Target, a HicA family toxin of a type II toxin-antitoxin system from Chitinophaga (possibly one domain of the full protein): MNNLSSSGVSLDTFRSFLLSKGFQFRFIPGGFEKWARPGKDRPVIIRMYQDPVPQFIVRTALRGILLRQEELQAFIDQELA

Starting binder, a nanobody (a single-domain antibody): QVQLVESGGGSVQPGESLRLSCQASGRTFRIIGGAWYRQAPGKQRELVARILPLGGILYGDSAWGRFTISRDNTRNTVYLQMTSLNVEDTAVYYCNGKLASIDDPRDRREYWGRGTQVTVSS

Predicted structure:
Amino acid sequence: MNNLSSSGVSLDTFRSFLLSKGFQFRFIPGGFEKWARPGKDRPVIIRMYQDPVPQFIVRTALRGILLRQEELQAFIDQELA
Amino acid sequence: QVQLVESGGGSVQPGESLRLSCQASGRTFRIIGGAWYRQAPGKQRELVARILPLGGILYGDSAWGRFTISRDNTRNTVYLQMTSLNVEDTAVYYCNGKLASIDDPRDRREYWGRGTQVTVSS
Repeated sequence: MNNLSSSGVSLDTFRSFLLSKGFQFRFIPGGFEKWARPGKDRPVIIRMYQDPVPQFIVRTALRGILLRQEELQAFIDQELA
Repeated sequence: QVQLVESGGGSVQPGESLRLSCQASGRTFRIIGGAWYRQAPGKQRELVARILPLGGILYGDSAWGRFTISRDNTRNTVYLQMTSLNVEDTAVYYCNGKLASIDDPRDRREYWGRGTQVTVSS
């Protein structure tokens, strides 16, 4: 079982998940990337080269964009299949 | 052993186009994601474009609007189509590939190619 609460999420998986939810990617200085979508939610900011994305960051991001961990887990399970 | 082999580099004049290719060798791993980076003399390596395993695409600032990344899973290859080239695009272009073992999809590895030179000059 790929559990979000234990080790974090691969950077590419998290990027793909954000794309699937309508987020758009932008660079920002300092080795960060910003993900935003029109008219909704706070932007998600993550380090450009931190792989995996730490679970604390994943949980904070999901709360800020009002998505449940179950949605991310389902996305991860589909990618692994 | 798995290698990423870049091809398609060369010298062109401003305004011309080039297509770079990056193919994973061998039959035990497949490319699941890929990226192109470039490094000009005296500059840090920068992301040009990345294609994610599910097909999502990220473009770096320098490539936006002019370059297109794509992947051909049957040829195990990632491409970078470059158009409207200018002198500032002169650099060594490096392929970075994320590969997954066919026998064990959890066995994922990341490789860099040796780079291919692109030179834009009149």

Residues are numbered sequentially along each chain as shown, not by an antibody numbering scheme.

The site on the target combines three kinds of surface. One helix presents Asp12, Thr13, Arg15, Ser16 and Leu19, a mix of charge, small polar groups and one greasy side chain. Beside it, strand residues Phe25, Arg26, Phe27 and Trp35 offer aromatic surface with a positive charge among it. Further along lie Phe75 and Ile76, in another helix, and the loop residues Tyr49 and Glu79. A binder here has to satisfy acidic, basic and aromatic neighbors within a small area.

Both the complexes and the binding outcomes described here are computed from models of target and binder together; nothing has been measured. The starting nanobody has no pose the model trusts, so its own contacts can't be read. Each mutant below is built from the reference, meaning the best design so far, and is compared with it.

## Leu58Phe

The first mutant makes one change in CDR2, the second of the nanobody's three binding loops: Leu58Phe. It brings a predicted gain and becomes the reference.

What Leu58 does beforehand is unknown, because the starting pose is unreliable. In the mutant, Phe58 lies against the target's Arg15, Phe25 and Trp35. A likely reason for the gain is that an aromatic ring suits a patch that is itself partly aromatic.

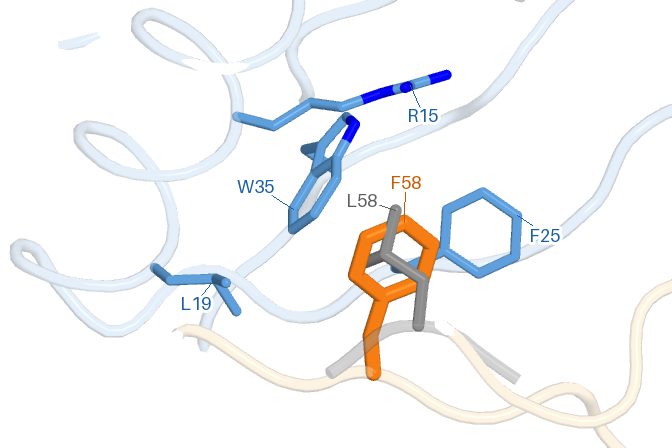
Close-up of Leu58Phe, with the old side chain in gray, the new one in orange and the target's Arg15, Leu19, Phe25 and Trp35 in blue. Throughout, dashed lines are the polar contacts of just the one model drawn; some don't hold up in repeat predictions, and the text doesn't count them.

## Pro53Gly

This mutant changes another CDR2 residue, Pro53Gly. The result is a predicted loss, and the reference stays as it was.

In the reference, Pro53 rests against the target's Asp12. Glycine has no side chain to put there, and the modeled contact disappears. Since this is the only change, the loss can be assigned to position 53, probably because the contact with Asp12 is worth something.

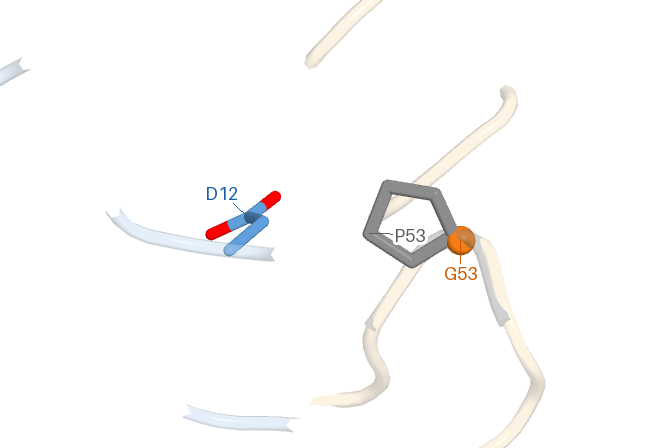
Close-up of Pro53Gly beside the target's Asp12.

## Leu54Asn/Ile57Lys

Two CDR2 residues change together here, Leu54Asn and Ile57Lys. The pair gives a predicted gain and is carried forward as the new reference.

Leu54 had been lying against the target's Phe75 and Glu79. Asn54 gives up Phe75 but stays against Glu79, and it adds hydrogen bonds to Ser16 and Glu79. Position 57 has only marginal contact with Leu19, whether it holds isoleucine or lysine. The visible improvement is therefore at position 54, where a polar side chain plausibly suits polar neighbors better than leucine does. The two changes are never separated, though, so lysine may also contribute.

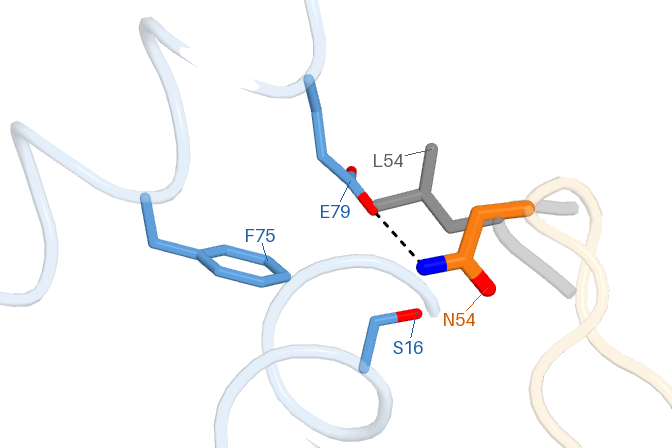
Close-up of Leu54Asn with the target's Ser16, Phe75 and Glu79.

## Phe29Ser/Leu52Phe

This mutant joins a change in CDR1, Phe29Ser, to one in CDR2, Leu52Phe. It suffers a large predicted loss, so neither change is kept.

Phe29 has no lasting contact with the target in the reference. Leu52 is more involved, sitting against Asp12, Arg15 and Ser16 of the helix. The mutant has no reliable pose, so its new contacts are unknown. Phenylalanine may be too large for the space leucine occupies, but Phe29Ser could also share the blame.

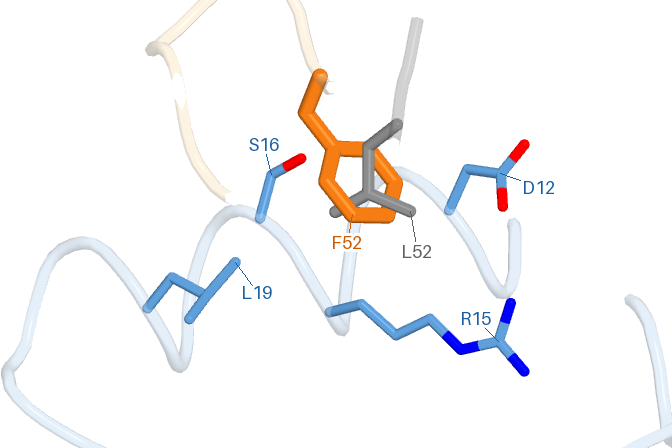
Close-up of Leu52Phe with the target's Asp12, Arg15, Ser16 and Leu19.

## Leu52Asn/Phe58Val

Position 52 changes again, now alongside position 58: Leu52Asn and Phe58Val. Another large predicted loss follows, and the reference is unchanged.

Both residues work at the interface beforehand. Leu52 covers Asp12, Arg15 and Ser16, while Phe58 covers Arg15, Leu19, Phe25 and Trp35. The mutant swaps a greasy side chain for a polar one and an aromatic ring for a much smaller group. Reduced hydrophobic contact is a reasonable suspect, although the model offers no dependable pose to confirm it and the two effects can't be told apart.

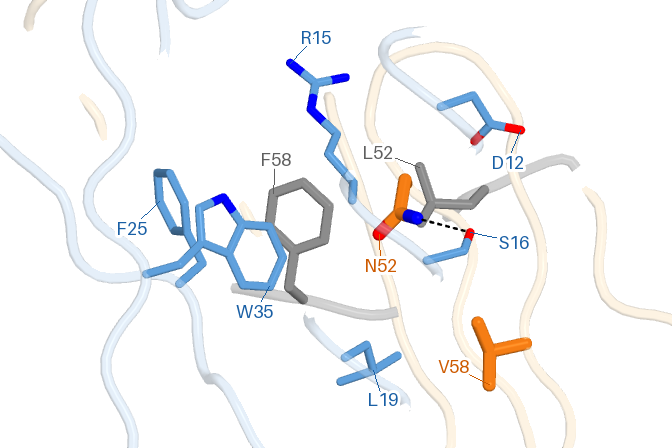
Close-up of Leu52Asn and Phe58Val with the target's Asp12, Arg15, Ser16, Leu19, Phe25 and Trp35.

## Pro53Ser/Asn54Arg/Lys98Arg

Three changes arrive together: Pro53Ser and Asn54Arg in CDR2, and Lys98Arg in CDR3. The trio yields a predicted gain, and all three pass into the new reference.

Pro53 only rested against Asp12, whereas Ser53 hydrogen-bonds to it through both backbone and side chain. Asn54 had bonded to Ser16 and Glu79. Arg54 instead forms a salt bridge with Glu79, lies against Glu79 and Phe75, and hydrogen-bonds to the backbone of Phe75.

There are costs too. Lys98 had salt bridges to the target's Asp12 and Asp51, while Arg98 makes only faint contact with Asp12. Phe58 also loses its contact with Leu19. The opposite charges of Arg54 and Glu79 are a likely source of the gain, but this mutant alone can't divide the credit.

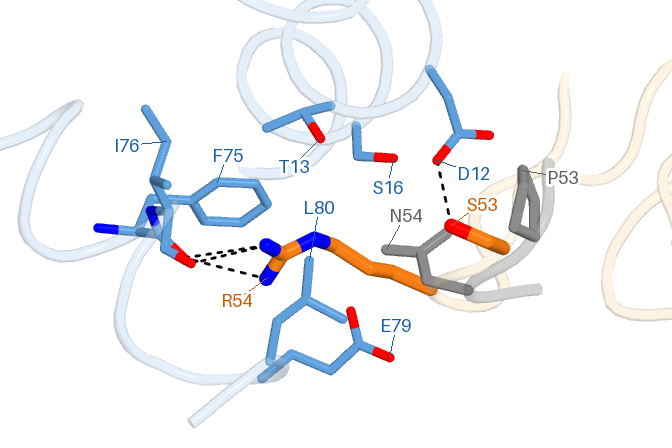
Close-up of Asn54Arg and Pro53Ser with the target's Asp12, Thr13, Ser16, Phe75, Ile76, Glu79 and Leu80.

## Arg54Gly/Gly56Thr

Here Arg54Gly removes a long charged side chain, and Gly56Thr adds a small branched one two residues away. The outcome is a large predicted loss, and the reference holds.

Arg54 supplies the salt bridge to Glu79 and the contacts with Phe75, none of which glycine's missing side chain could provide. Gly56 has only slight contact with Leu19. The loss of arginine's charge is a likely contributor, but the mutant has no trustworthy pose and the role of Thr56 remains open.

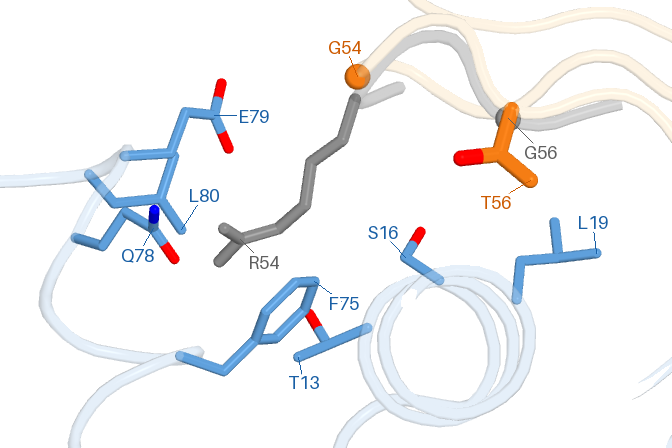
Close-up of Arg54Gly and Gly56Thr, laid onto the earlier design's pose, with the target's Thr13, Ser16, Leu19, Phe75, Gln78, Glu79 and Leu80.

## Arg54Asp/Gly56His/Arg98Lys

This mutant reverses the charge at one position with Arg54Asp, enlarges another with Gly56His, and returns CDR3 to its earlier residue with Arg98Lys. The prediction is a large loss, and nothing is carried forward.

In the reference, Arg54 pairs with Glu79. Aspartate would put a negative charge near that same negative residue, so repulsion may be part of the problem. Gly56 and Arg98 start with only weak contacts, to Leu19 and Asp12 respectively. With no reliable pose for the mutant, the three effects can't be separated.

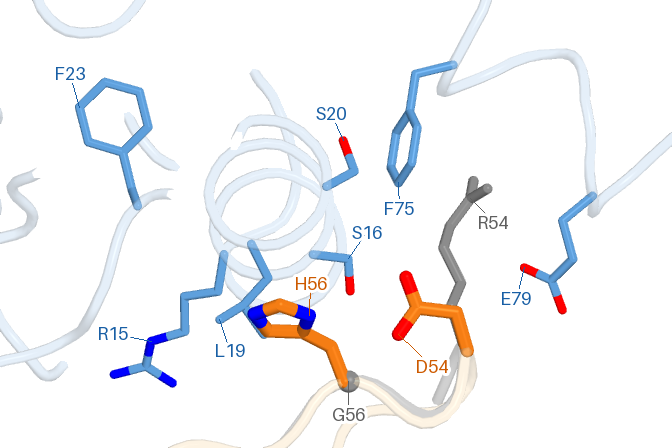
Close-up of Arg54Asp and Gly56His, laid onto the earlier design's pose, with the target's Arg15, Ser16, Leu19, Ser20, Phe23, Phe75 and Glu79.

## Arg54Lys/Gly56Trp

Arg54Lys keeps the positive charge, while Gly56Trp replaces the smallest residue with the largest. Together they produce a large predicted loss, so the reference remains.

Lysine could in principle still attract Glu79, which makes charge alone a poor explanation. Gly56 sits close to Leu19, and a bulky tryptophan there may crowd the interface. That is only a suspicion, because the model doesn't settle on a pose for this pair.

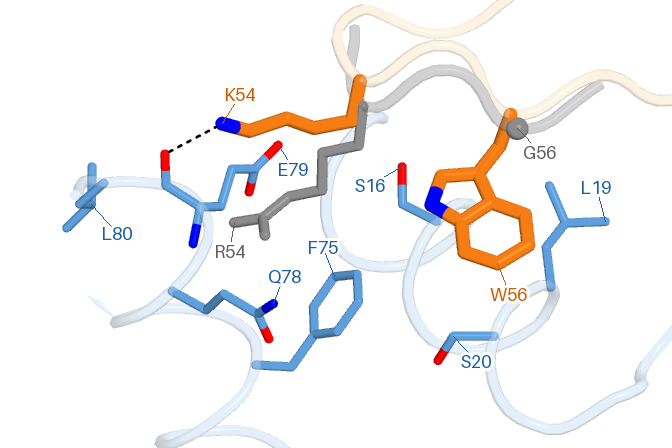
Close-up of Arg54Lys and Gly56Trp with the target's Ser16, Leu19, Ser20, Phe75, Gln78, Glu79 and Leu80.

## Arg54Asn/Phe58Leu

Two CDR2 positions go back to residues they held earlier: Arg54Asn and Phe58Leu. The predicted loss is large, and both changes are dropped.

Arg54 anchors the binder at Glu79 and Phe75, while Phe58 covers Arg15, Phe25 and Trp35. The mutant gives up a charge at one end and an aromatic ring at the other. Either could hurt, and without a dependable pose this mutant doesn't show which matters more.

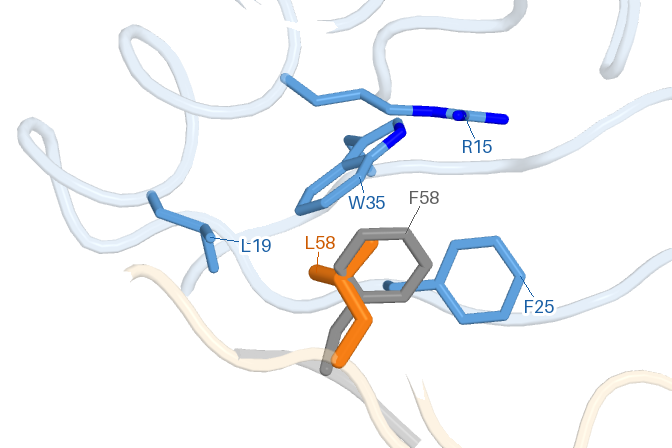
Close-up of Phe58Leu, laid onto the earlier design's pose, with the target's Arg15, Leu19, Phe25 and Trp35.

## Gly56Val/Tyr59Trp

This mutant leaves Arg54 alone and enlarges two other CDR2 residues, Gly56Val and Tyr59Trp. It still takes a large predicted loss, and the reference doesn't move.

Neither residue has much contact beforehand: Gly56 is just within reach of Leu19, and Tyr59 of Phe25. Little direct contact is therefore at stake. Added bulk may disturb the neighboring residues that do more of the work, but the mutant's pose is too uncertain to show it.

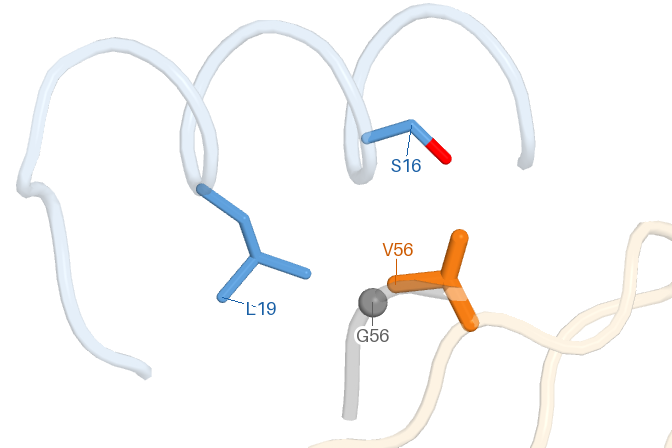
Close-up of Gly56Val with the target's Ser16 and Leu19.

## Ser53Asn/Tyr59Phe

Two modest CDR2 changes are paired here, Ser53Asn and Tyr59Phe. The predicted loss is nevertheless large, and the reference is kept.

Ser53 bonds to Asp12 through both its backbone and its side chain. Asn53 keeps only the backbone bond. Position 59 has the same faint contact with Phe25 before and after. One missing hydrogen bond seems too little for a loss of this size, and the contacts don't account for the rest.

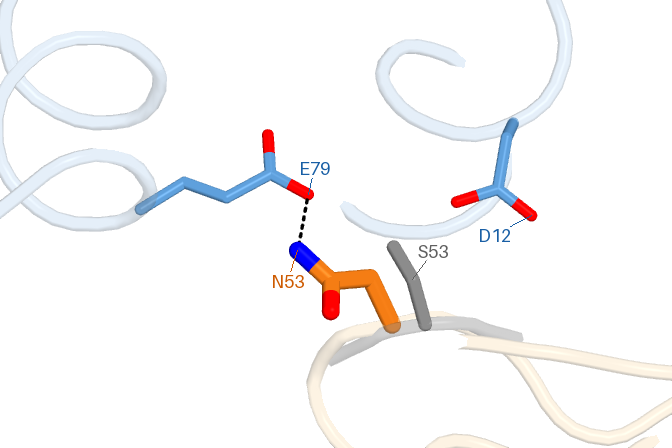
Close-up of Ser53Asn with the target's Asp12 and Glu79.

## Arg54Asn

Now Arg54Asn is tested with nothing else altered. The mutant shows a large predicted loss, and arginine stays in the reference.

This comparison isolates the residue. Arg54 has its salt bridge with Glu79, its contact with Phe75 and its bond to the Phe75 backbone; Asn54 keeps none of these and has only a hydrogen bond to Ser16. Asparagine is shorter and uncharged, which probably explains much of the loss. The result also supports a substantial role for Arg54 in the gain that came when it entered with two other changes.

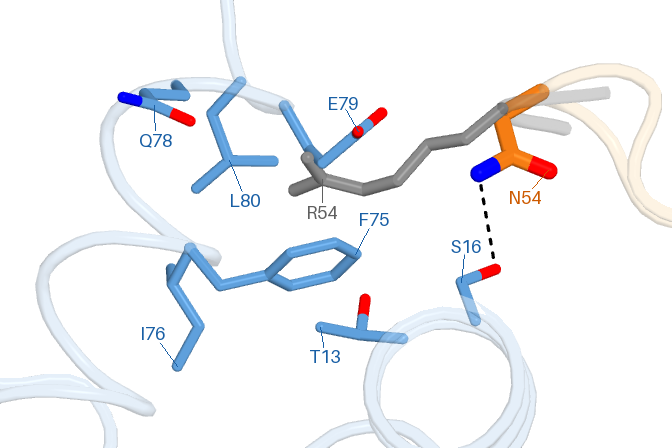
Close-up of Arg54Asn with the target's Thr13, Ser16, Phe75, Ile76, Gln78, Glu79 and Leu80.

## Ser53Gly/Phe58Leu

This mutant trims two CDR2 side chains, Ser53Gly and Phe58Leu. A predicted loss results, without being a large one, and the reference stands.

Gly53 keeps the backbone hydrogen bond to Asp12 but can't replace the one from serine's side chain. Leu58 still lies against Phe25 and Trp35, and it exchanges Arg15 for Leu19. Much of the interface survives, which fits the more moderate loss. Losing a polar group and an aromatic ring may each cost something, in proportions this pair can't reveal.

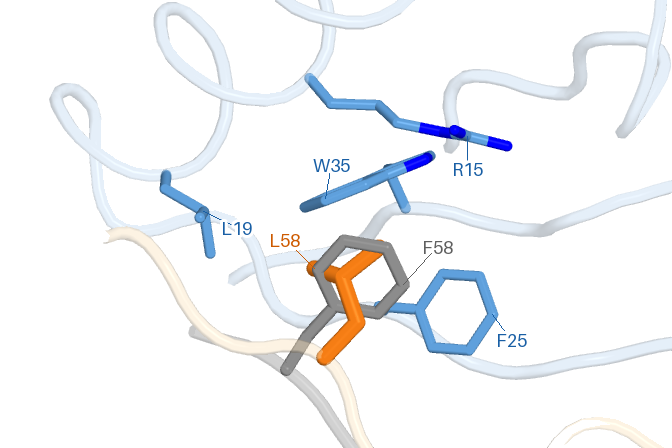
Close-up of Phe58Leu with the target's Arg15, Leu19, Phe25 and Trp35.

## Arg50Met/Leu52Arg/Phe58Tyr

Three CDR2 residues change at once: Arg50Met, Leu52Arg and Phe58Tyr. The mutant is predicted to lose heavily, and none of the three is retained.

Arg50 sits near the target's Arg15, a pairing of like charges that methionine would relieve. Leu52Arg, however, places a new positive charge where leucine had been touching that same Arg15. Renewed repulsion is a plausible cause. Tyr58 keeps an aromatic ring but adds a polar group. No reliable pose is available to sort out the three.

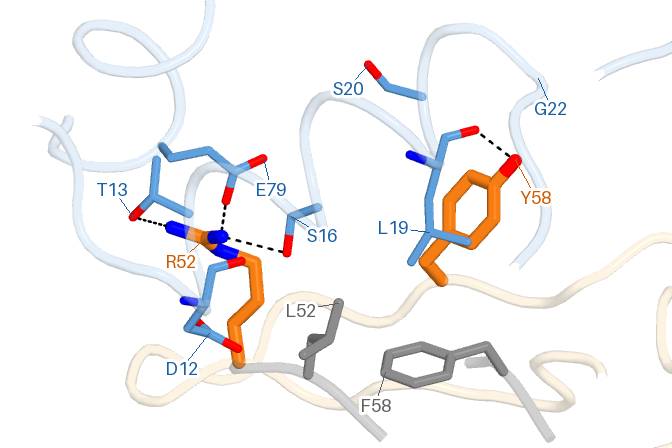
Close-up of Leu52Arg and Phe58Tyr with the target's Asp12, Thr13, Ser16, Leu19, Ser20, Gly22 and Glu79.

## Leu52Arg/Ser53Arg/Phe58Gly

Leu52Arg returns, now with Ser53Arg and Phe58Gly. Again there is a large predicted loss, and the reference is unchanged.

All three positions have clear jobs beforehand: Leu52 against Asp12, Arg15 and Ser16; Ser53 bonding to Asp12; and Phe58 against Arg15, Phe25 and Trp35. Arginine could be drawn to Asp12, but it could also be repelled by Arg15. Glycine, meanwhile, removes the aromatic side chain altogether, probably a serious cost. The pose is unreliable, so the shares stay unknown.

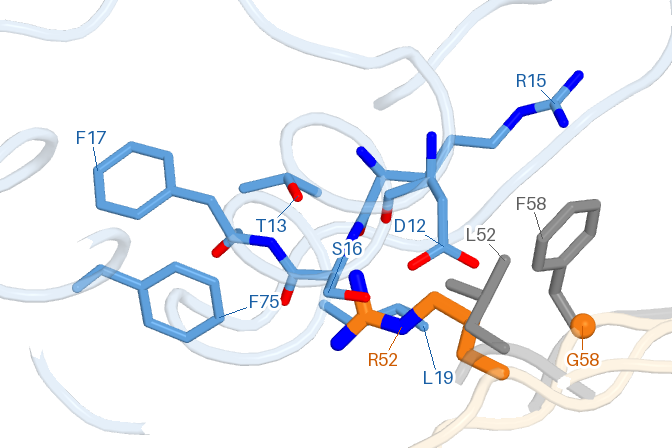
Close-up of Leu52Arg and Phe58Gly, laid onto the earlier design's pose, with the target's Asp12, Thr13, Arg15, Ser16, Phe17, Leu19 and Phe75.

## Leu52Tyr/Arg108Phe

One change falls in CDR2, Leu52Tyr, and one in CDR3, Arg108Phe. Their combined effect is a large predicted loss, and the reference survives.

Arg108 has no lasting contact with the target, so Leu52 is the residue with visible work to lose, against Asp12, Arg15 and Ser16. Tyrosine is larger and may not fit there. Still, Arg108Phe could act indirectly, and the mutant lacks a pose firm enough to judge.

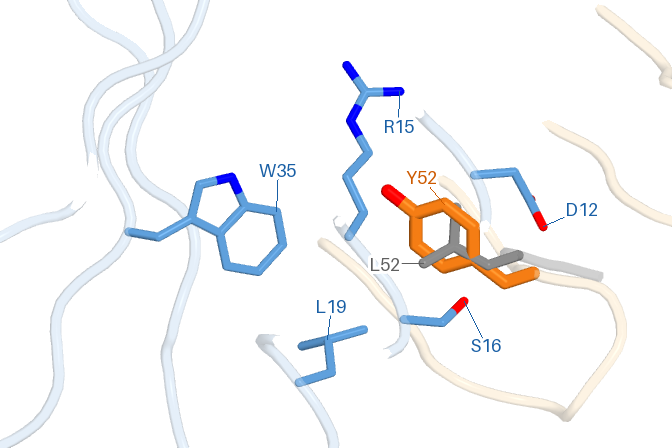
Close-up of Leu52Tyr, laid onto the earlier design's pose, with the target's Asp12, Arg15, Ser16, Leu19 and Trp35.

## Arg54Lys/Tyr59Ser/Arg108Ile

Arg54Lys reappears, this time with Tyr59Ser in CDR2 and Arg108Ile in CDR3. The mutant incurs a predicted loss, though not a large one, and the reference is retained.

Lys54 still lies against Glu79 and hydrogen-bonds to its backbone. It no longer has the salt bridge, the contact with Phe75 or the bond to the Phe75 backbone. Position 59 keeps its faint touch on Phe25, and position 108 has no steady contact before or after. The thinner set of contacts at position 54 is the likeliest reason, since lysine keeps the charge but not everything arginine does.

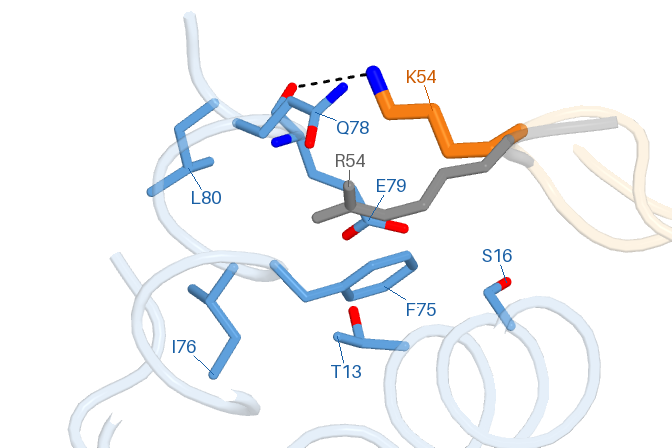
Close-up of Arg54Lys with the target's Thr13, Ser16, Phe75, Ile76, Gln78, Glu79 and Leu80.

## The best design

The best design overall is the Pro53Ser/Asn54Arg/Lys98Arg mutant, which also carries Leu58Phe and Ile57Lys from earlier. Compared with the starting nanobody, it shows a large predicted gain, and its modeled interface earns moderate confidence.

Best design: QVQLVESGGGSVQPGESLRLSCQASGRTFRIIGGAWYRQAPGKQRELVARILSRGGKFYGDSAWGRFTISRDNTRNTVYLQMTSLNVEDTAVYYCNGRLASIDDPRDRREYWGRGTQVTVSS

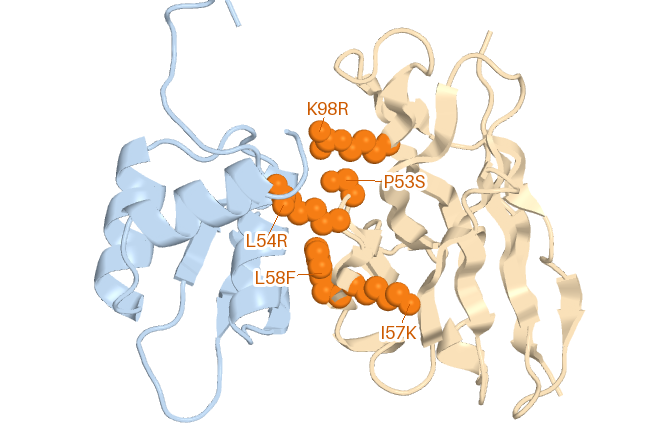
The whole complex of the best design, with the target in pale blue, the binder in pale orange and the side chains that differ from the start as orange spheres.

## What this target wants from a binder

The predictions favor a CDR2 that matches each part of the site with its own chemistry.

Position 54 faces Glu79 and Phe75, and arginine is the favored residue. Asparagine in its place, tested alone, is predicted to cost a great deal. Glycine, aspartate and lysine also fare worse, though always with other changes alongside.

Position 58 faces Arg15, Phe25 and Trp35 and favors phenylalanine, whose arrival is a predicted gain on its own. Leucine, valine, tyrosine and glycine later appear only in losing combinations, so their separate costs are uncertain.

Position 53 meets Asp12. Serine, small and able to hydrogen-bond, is in the best design. Replacing the earlier proline with glycine is a predicted loss by itself; glycine, asparagine and arginine in place of serine are tested only in company.

Position 52 lies against Asp12, Arg15 and Ser16, and leucine is the safest choice. Phenylalanine, asparagine, arginine and tyrosine all accompany large predicted losses, never alone.

Gly56, near Leu19, is best left small: threonine, histidine, tryptophan and valine all appear in mutants with large predicted losses, again without isolation.

Two framework contacts also deserve protection, though neither is tested: Leu47 against Phe25, and Asp61 in a salt bridge with Arg26. Arg50 sits close to the like-charged Arg15 and looks like a weak point, but the only mutant that changes it alters two other residues as well, so the question stays open.

In short, the predictions favor positive charge toward Glu79, an aromatic ring toward Phe25 and Trp35, a small hydrogen-bonding residue at Asp12, and leucine beside Arg15. They advise against negative charge near Glu79, extra positive charge near Arg15, and added bulk at position 56.